# A nanobody against a Marinomonas HMA domain-containing protein

Target, an HMA domain-containing protein from Marinomonas, or possibly one domain of it: MNLAFCHTVRLKFKQISSVDESLVMACLGQLEYVDRIHFESKKSIISFRYDASQLELDIVIDVLDALGIRLYRDSYWWRCKLAFVYYLERNIRSNARHVPHCCGKPPNGLRR

Starting binder, a nanobody: EVQLVESGGGLVQAGGSLRLSCVASGIIDKMYLHAWYRQPPGNERDWVATIVGTRTNYADSVKGRFTVSRDNAKNTLYLQMNSLEPEDTATYYCWDQPDRIWGQGTLVTVSS

The two are predicted to dock like this:
Amino acid sequence: MNLAFCHTVRLKFKQISSVDESLVMACLGQLEYVDRIHFESKKSIISFRYDASQLELDIVIDVLDALGIRLYRDSYWWRCKLAFVYYLERNIRSNARHVPHCCGKPPNGLRR
Amino acid sequence: EVQLVESGGGLVQAGGSLRLSCVASGIIDKMYLHAWYRQPPGNERDWVATIVGTRTNYADSVKGRFTVSRDNAKNTLYLQMNSLEPEDTATYYCWDQPDRIWGQGTLVTVSS
Repeated sequence: MNLAFCHTVRLKFKQISSVDESLVMACLGQLEYVDRIHFESKKSIISFRYDASQLELDIVIDVLDALGIRLYRDSYWWRCKLAFVYYLERNIRSNARHVPHCCGKPPNGLRR
Repeated sequence: EVQLVESGGGLVQAGGSLRLSCVASGIIDKMYLHAWYRQPPGNERDWVATIVGTRTNYADSVKGRFTVSRDNAKNTLYLQMNSLEPEDTATYYCWDQPDRIWGQGTLVTVSS
């Protein structure tokens, strides 16, 4: 995981209390490039950090949806926040692919 | 280039049973999540059931009546539906984690 391209997201979901958290942790734990997974069950929020240069947010959202955890989109605030998360992801991915203009070489991140 | 093909739908009386199949044209990885969804007429697609490894999870509305299973040797996902109710009428879709795609679905109609 390259920490230079990681970002932490905090997203609201409709009904996370009806799903076994150990199953969710196991499924998300199989994804490379995702860590620091945290549940705020009272608020129906799942937080995690992911390497946006290696993983798309949509992959995480689709895994959660397929576990029965549907993303909350009912309020304008959460839709705007989601749009901002996608905007940041796009910018991080663009930066990760560019060779620095003045130096000609991309910085190396933590790669394993 | 992976395709998912659902089959086994049809017309059934309330209280009856059906078994749906989903055949993948590629290799189903037993470590990946596989799920069934359904879309009632005029409504959004809803999650129904999930299998990952040996673990399963079900929507509350189908718990105890539906059973998901997988035969990795045949690249086939199954949904056994018992004690069907008219509310179970929908087009049923399978979904797999690597491809995040849908098949064309198989229609299940439950008459009273």

The target's site is mostly helical. L23, A26, C27, I59, V63, A66 and L67 provide nonpolar surface, accompanied by acidic D20, D58, D62 and D65, polar S18, S22 and Q30, and a loop bearing G68 and R70. Numbering is sequential along each chain, not by an antibody scheme.

All structures and outcomes here are predictions rather than measurements, and real binding may differ. Each mutant is made from and compared with the incumbent, the best design so far, and its changes carry forward only if it replaces that design.

## 1. A35→V/R100→H

Binder A35 in CDR1 grazes target A66, while R100 in CDR3 rests against target I59 and forms a salt bridge with D62. The mutant is computed to be strongly unfavorable, with no reliable pose. Histidine is shorter than arginine and mostly neutral, so it probably cannot keep the bridge, although valine may also contribute.

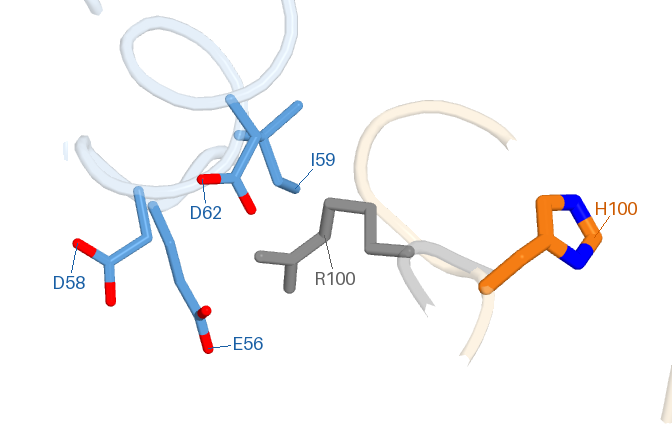
R100→H near target D58, I59 and D62, with the old side chain gray, the new one orange and target residues blue. These views use one predicted model apiece and draw its polar contacts as dashes; the description keeps to bonds found in a majority of the models.

## 2. L33→I/R100→K

In CDR1, L33 lies against target A66 and L67; binder R100 pairs with target D62. By the model, this mutant is far less likely to bind, and it cannot be placed with confidence. Hydrophobicity and charge are both conserved, which suggests that shape matters at one or both positions.

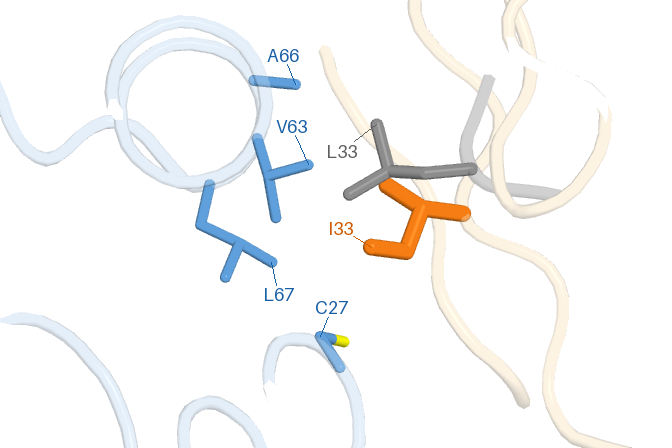
L33→I among target C27, V63, A66 and L67.

## 3. L33→I/A35→Y/R55→Y

Binder L33 and A35 both meet target A66. R55 in CDR2 forms a salt bridge with target D20, hydrogen-bonds to S22 and leans on L23. The combination is computed to be highly unfavorable, and no dependable complex emerges. Tyrosine cannot replace the charge at 55 and may be too large at 35.

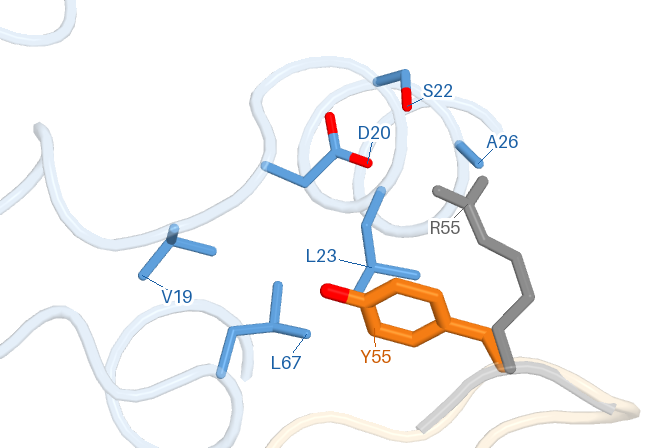
R55→Y beside target D20, S22 and L23.

## 4. L33→F/R55→A/N57→D

Binder L33 touches target A66 and L67, R55 bridges to target D20, and N57 in CDR2 hydrogen-bonds to the backbone of target L67. Binding is much less likely, by the model, and the pose is uncertain. Removing a cation while adding an anion plausibly leaves CDR2 ill matched to an acidic site.

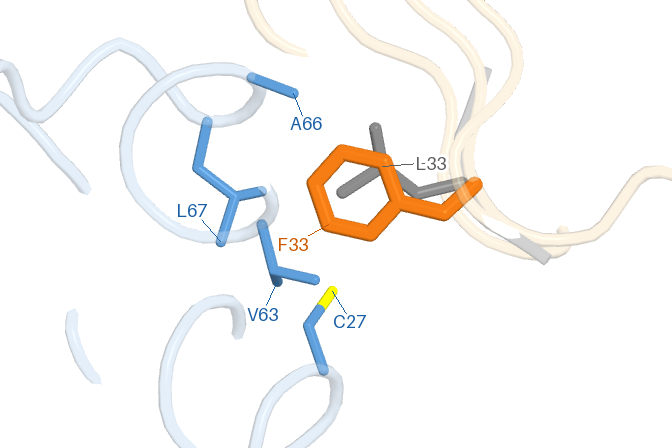
L33→F with target C27, V63, A66 and L67.

## 5. T50→S/V52→A/R55→W

Within CDR2, T50 hydrogen-bonds to the backbone of target A66, V52 contacts target C27, and R55 engages target D20, S22 and L23. The mutant is computed to be unfavorable.

S50 keeps the backbone bond, A52 only brushes target L23, and W55 covers target V19, L23 and L67. In the framework, Y37 loses its bonds to the backbone of target D65 and A66, and R45 its backbone bond to target R70. The new nonpolar contact apparently fails to repay the lost polar interactions.

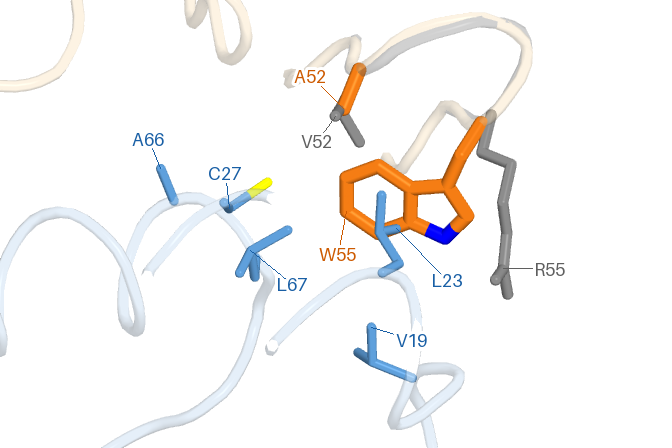
R55→W/V52→A facing target V19, L23, C27 and L67.

## 6. L33→R/A35→Q

Binder L33 sits on target A66 and L67, with A35 just reaching the former. The model makes this mutant far less likely to bind and offers no trustworthy pose. Both new side chains are long and polar, and burying them against nonpolar surface would probably cost hydration with little return.

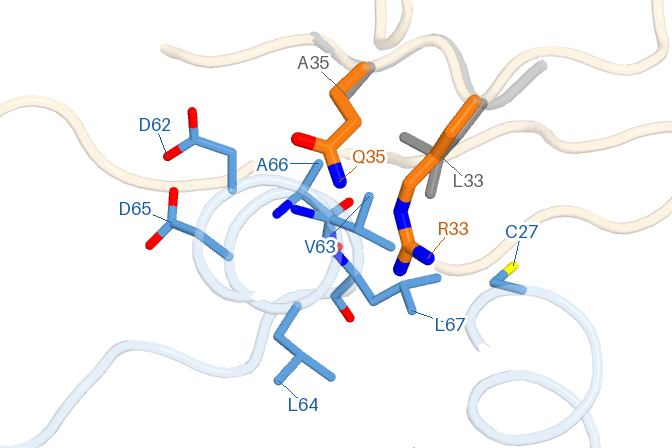
L33→R/A35→Q near target C27 and D62 through L67.

## 7. L33→M/R55→Y/R100→M

Binder L33 contacts target A66 and L67, while R55 and R100 pair with target D20 and D62, respectively. Together the changes are computed to be very unfavorable, leaving the complex undefined. Neither tyrosine nor methionine can form a salt bridge, so the loss of both charge pairs is a likely cause.

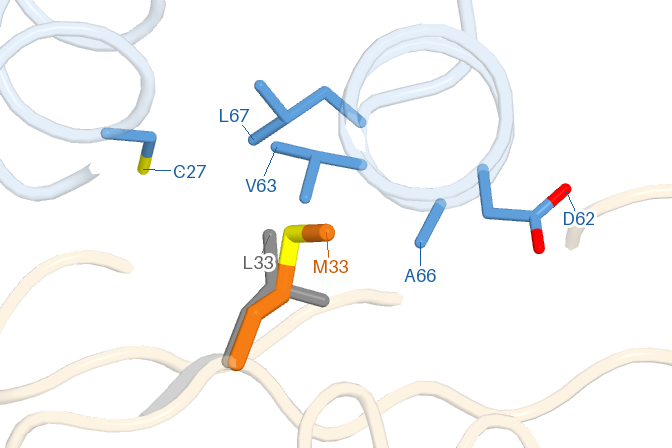
L33→M beside target C27, V63, A66 and L67.

## 8. A35→I/R55→S/W95→K

Binder A35 skims target A66, R55 reaches target D20, and W95 in CDR3 lies against target D62 and A66. The mutant is much less likely to bind, by the model, and has no settled pose. Crowding at 35, a missing bridge at 55 or the loss of tryptophan's broad face could each contribute.

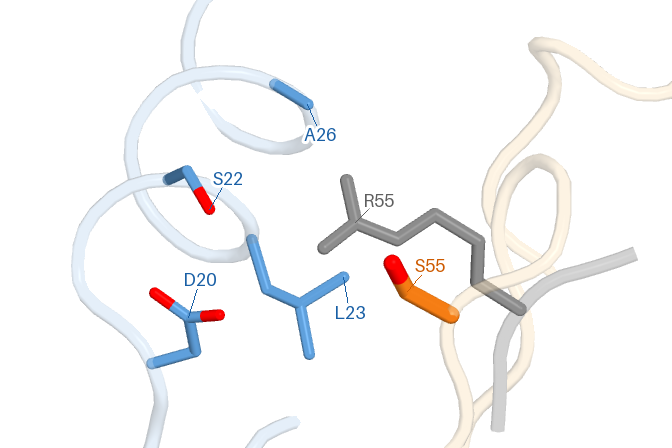
R55→S near target D20, S22, L23 and A26.

## 9. M31→S/R55→T/N57→F

M31 in CDR1 lightly touches target Q30. Binder R55 bonds to target D20 and S22, and N57 to the backbone of target L67. This set is computed to be strongly unfavorable, with no credible placement. Threonine lacks charge and phenylalanine's side chain cannot make the backbone bond, so CDR2 may lose its polar attachments.

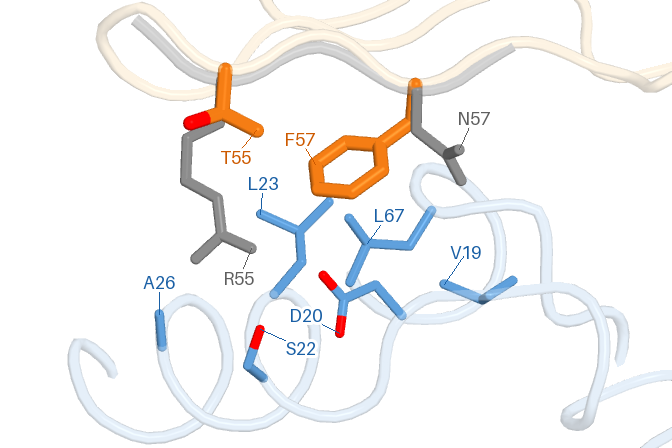
N57→F/R55→T with target D20, S22, L23 and L67.

## 10. L33→I/V52→L/R55→P

Binder L33 meets target A66 and L67, V52 meets target C27, and R55 pairs with target D20. By the model, binding becomes far less likely, and the arrangement is unresolved. Proline removes the charge and may distort CDR2, while the two aliphatic replacements may fit poorly.

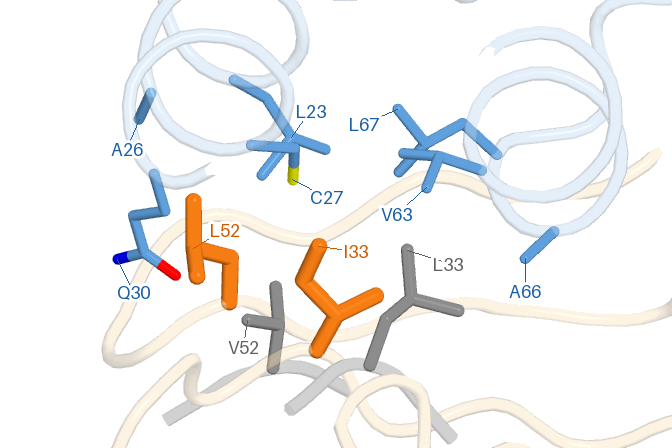
L33→I/V52→L among target L23, C27, A66 and L67.

## 11. H34→S/G53→D/Q97→E

H34 in CDR1 and G53 in CDR2 have no persistent target contact, and Q97 in CDR3 rests on target V63. The mutant is computed to be favorable and becomes the incumbent.

E97 now contacts G109 and L110 near the target's C-terminus and hydrogen-bonds to the L110 backbone. Binder T50 gains contact with target L67. These additions may explain the gain, but indirect effects of S34 or D53 cannot be separated from them.

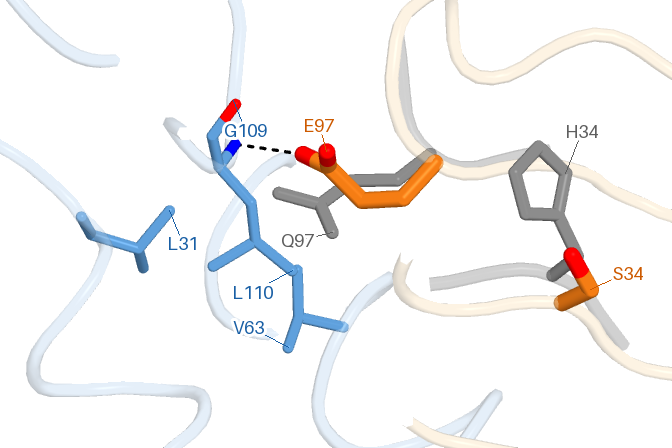
Q97→E/H34→S with target L31, V63, G109 and L110.

## 12. L33→Y/A35→L/P98→E

In the incumbent, L33 contacts target C27, A66, L67 and L110, A35 rests on target A66, and P98 in CDR3 grazes target N108. The changes are computed to be highly unfavorable, and no reliable pose results. Enlarging two side chains that already meet the target probably overfills the space around its A66.

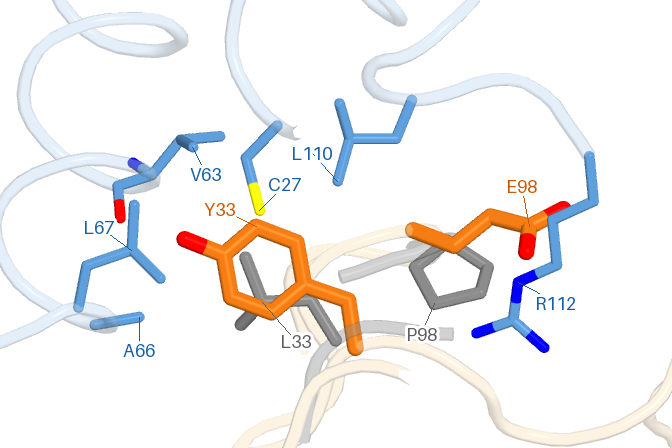
L33→Y/P98→E near target C27, A66, L67, L110 and R112.

## 13. N57→A/D99→N

Binder N57 hydrogen-bonds to the backbone of target L67, whereas D99 in CDR3 makes no lasting contact. This mutant is more likely to bind, by the model, and takes over as incumbent.

A57 gives up the bond and only brushes target L23, N99 has no steady partner, and T50 loses its contact with target L67. The contacts do not explain the gain, though removing a negative charge may help near an acidic site.

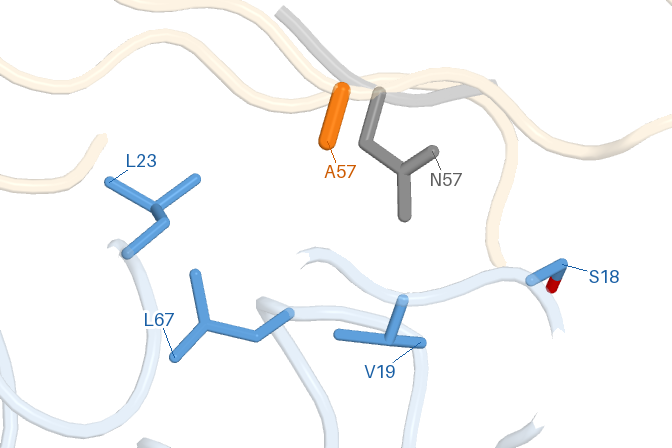
N57→A beside target S18, V19, L23 and L67.

## 14. Y32→F/L33→W/R55→Y

In CDR1, Y32 lies against target Q30, and L33 against target C27, A66 and L67. Binder R55 still bridges to target D20. The result is computed to be very unfavorable, without a convincing pose. Tryptophan may be too bulky at 33, and tyrosine at 55 again forfeits the charge pair.

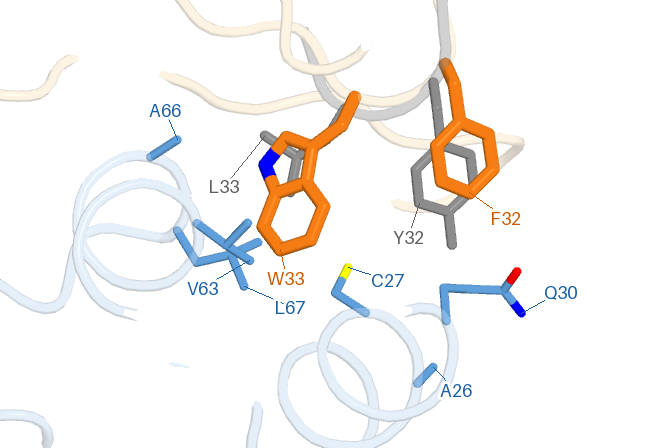
L33→W/Y32→F facing target C27, Q30, A66 and L67.

## 15. V52→L/R100→Y

Binder V52 touches target L23 and C27, and R100 engages target I59 and D62. The model finds the mutant far less likely to bind and cannot position it reliably. Leucine may crowd the target's helix, and tyrosine offers its D62 no countercharge; either could be responsible.

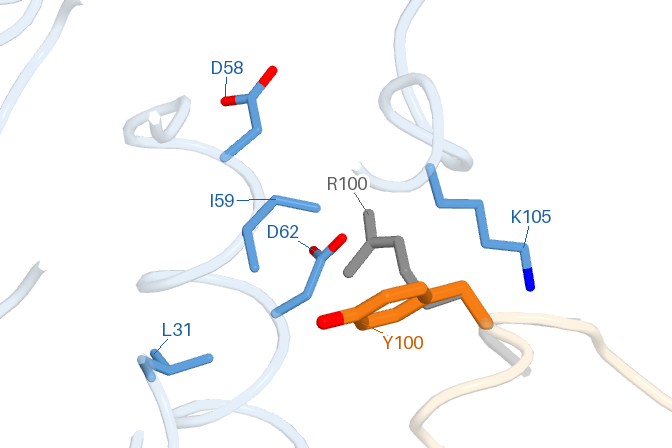
R100→Y near target D58, I59, D62 and K105.

## 16. L33→A/R55→K/R100→Y

Binder L33 covers target C27, A66 and L67, while the two arginines pair with target D20 and D62. This combination is computed to be strongly unfavorable, and its pose is indeterminate. Alanine probably leaves a gap, lysine may not reproduce arginine's hydrogen bonds, and tyrosine removes a charge.

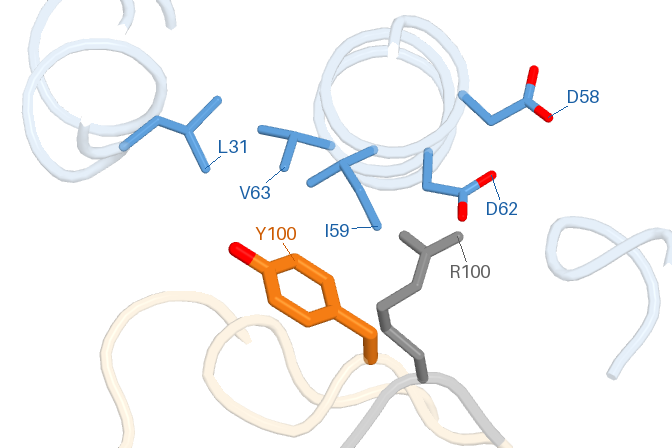
R100→Y with target D58, I59, D62 and V63.

## 17. A57→G/R100→I

Binder A57 just reaches target L23, and R100 lies along target I59 while bridging to D62. Binding is much less likely, by the model.

I100 keeps contact with target I59 but not D62, and G57 has no stable contact. Binder Y32, L33 and W47 gain contacts with target C27, V63 and R70, respectively. However, W47 leaves target L67, V52 leaves target C27, and R45 loses its backbone bond to target R70. Nonpolar contact at 100 seems a poor substitute for the salt bridge, though glycine may also loosen CDR2.

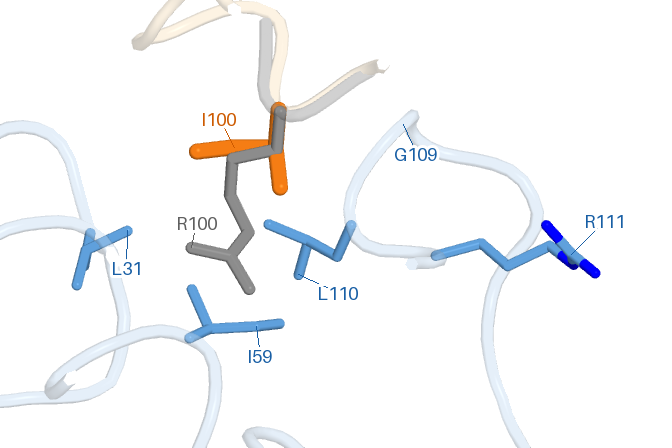
R100→I among target L31, I59, G109, L110 and R111.

## 18. V52→A/Y58→A/P98→E

Binder V52 rests on target L23 and C27; Y58 in CDR2 and P98 in CDR3 have no consistent contact. The mutant is computed to be favorable and replaces the incumbent.

A52 only grazes target L23 and C27, and neither A58 nor E98 finds a steady partner. Binder Y32 gains contact with target C27, E97 meets target D62, and framework D46 recovers a salt bridge to target R70 seen in the starting design. Binder L33 leaves target L67. A smaller residue at 52 may let the binder settle differently, but V52→A and P98→E each also occur in an unfavorable mutant, and no single change can take the credit.

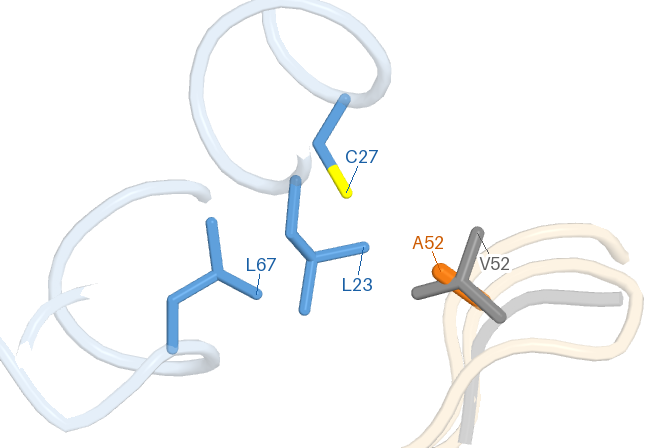
V52→A beside target L23, C27 and L67.

## The resulting design

Mutant 18 is the best overall, carrying H34→S/V52→A/G53→D/N57→A/Y58→A/Q97→E/P98→E/D99→N. By the model, it is far more likely to bind than the starting nanobody, and its interface is predicted with confidence.

Final sequence: EVQLVESGGGLVQAGGSLRLSCVASGIIDKMYLSAWYRQPPGNERDWVATIADTRTAAADSVKGRFTVSRDNAKNTLYLQMNSLEPEDTATYYCWDEENRIWGQGTLVTVSS

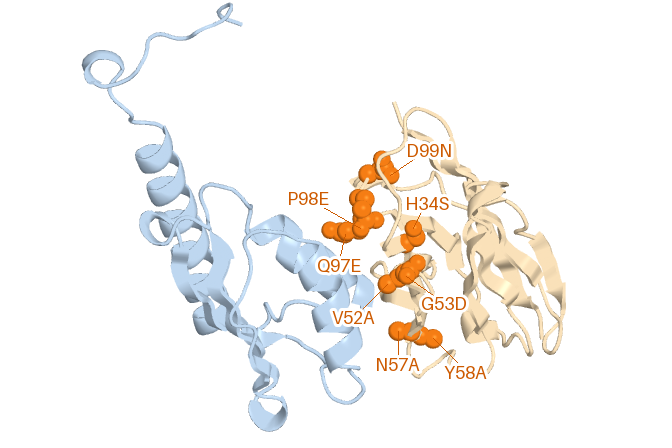
The whole final complex, with the target pale blue, the binder pale orange and side chains that differ from the start as orange spheres.

## What the target wants from a binder

The predictions favor arginine at binder positions 55 and 100. Each pairs its charge with a target aspartate, D20 or D62, and lies against an adjacent nonpolar residue, L23 or I59. They also favor leucine at 33, which ends up against target C27, beside Y32 on target C27 and Q30. Every mutant replacing L33, R55 or R100 is computed to be unfavorable, even with conservative replacements, although none of these changes is tested alone.

The framework carries much of the remaining modelled interface. Its aromatic Y37 and W47, together with the hydroxyl-bearing T50 of CDR2, hydrogen-bond to the backbone of target A66, while binder R45 and D46 hold target R70. The framework residues are never varied, so their importance is inferred from contacts alone.

The favored combinations include alanine at binder 52 and 57 and glutamate at 97, which finally lies against target D62 and V63. The predictions argue against combinations that enlarge binder A35 or V52, put bulky or charged residues at 33, or surrender either arginine. The computed gains come from adjusting surrounding loop positions, many without direct target contact, while the main contact residues stay in place.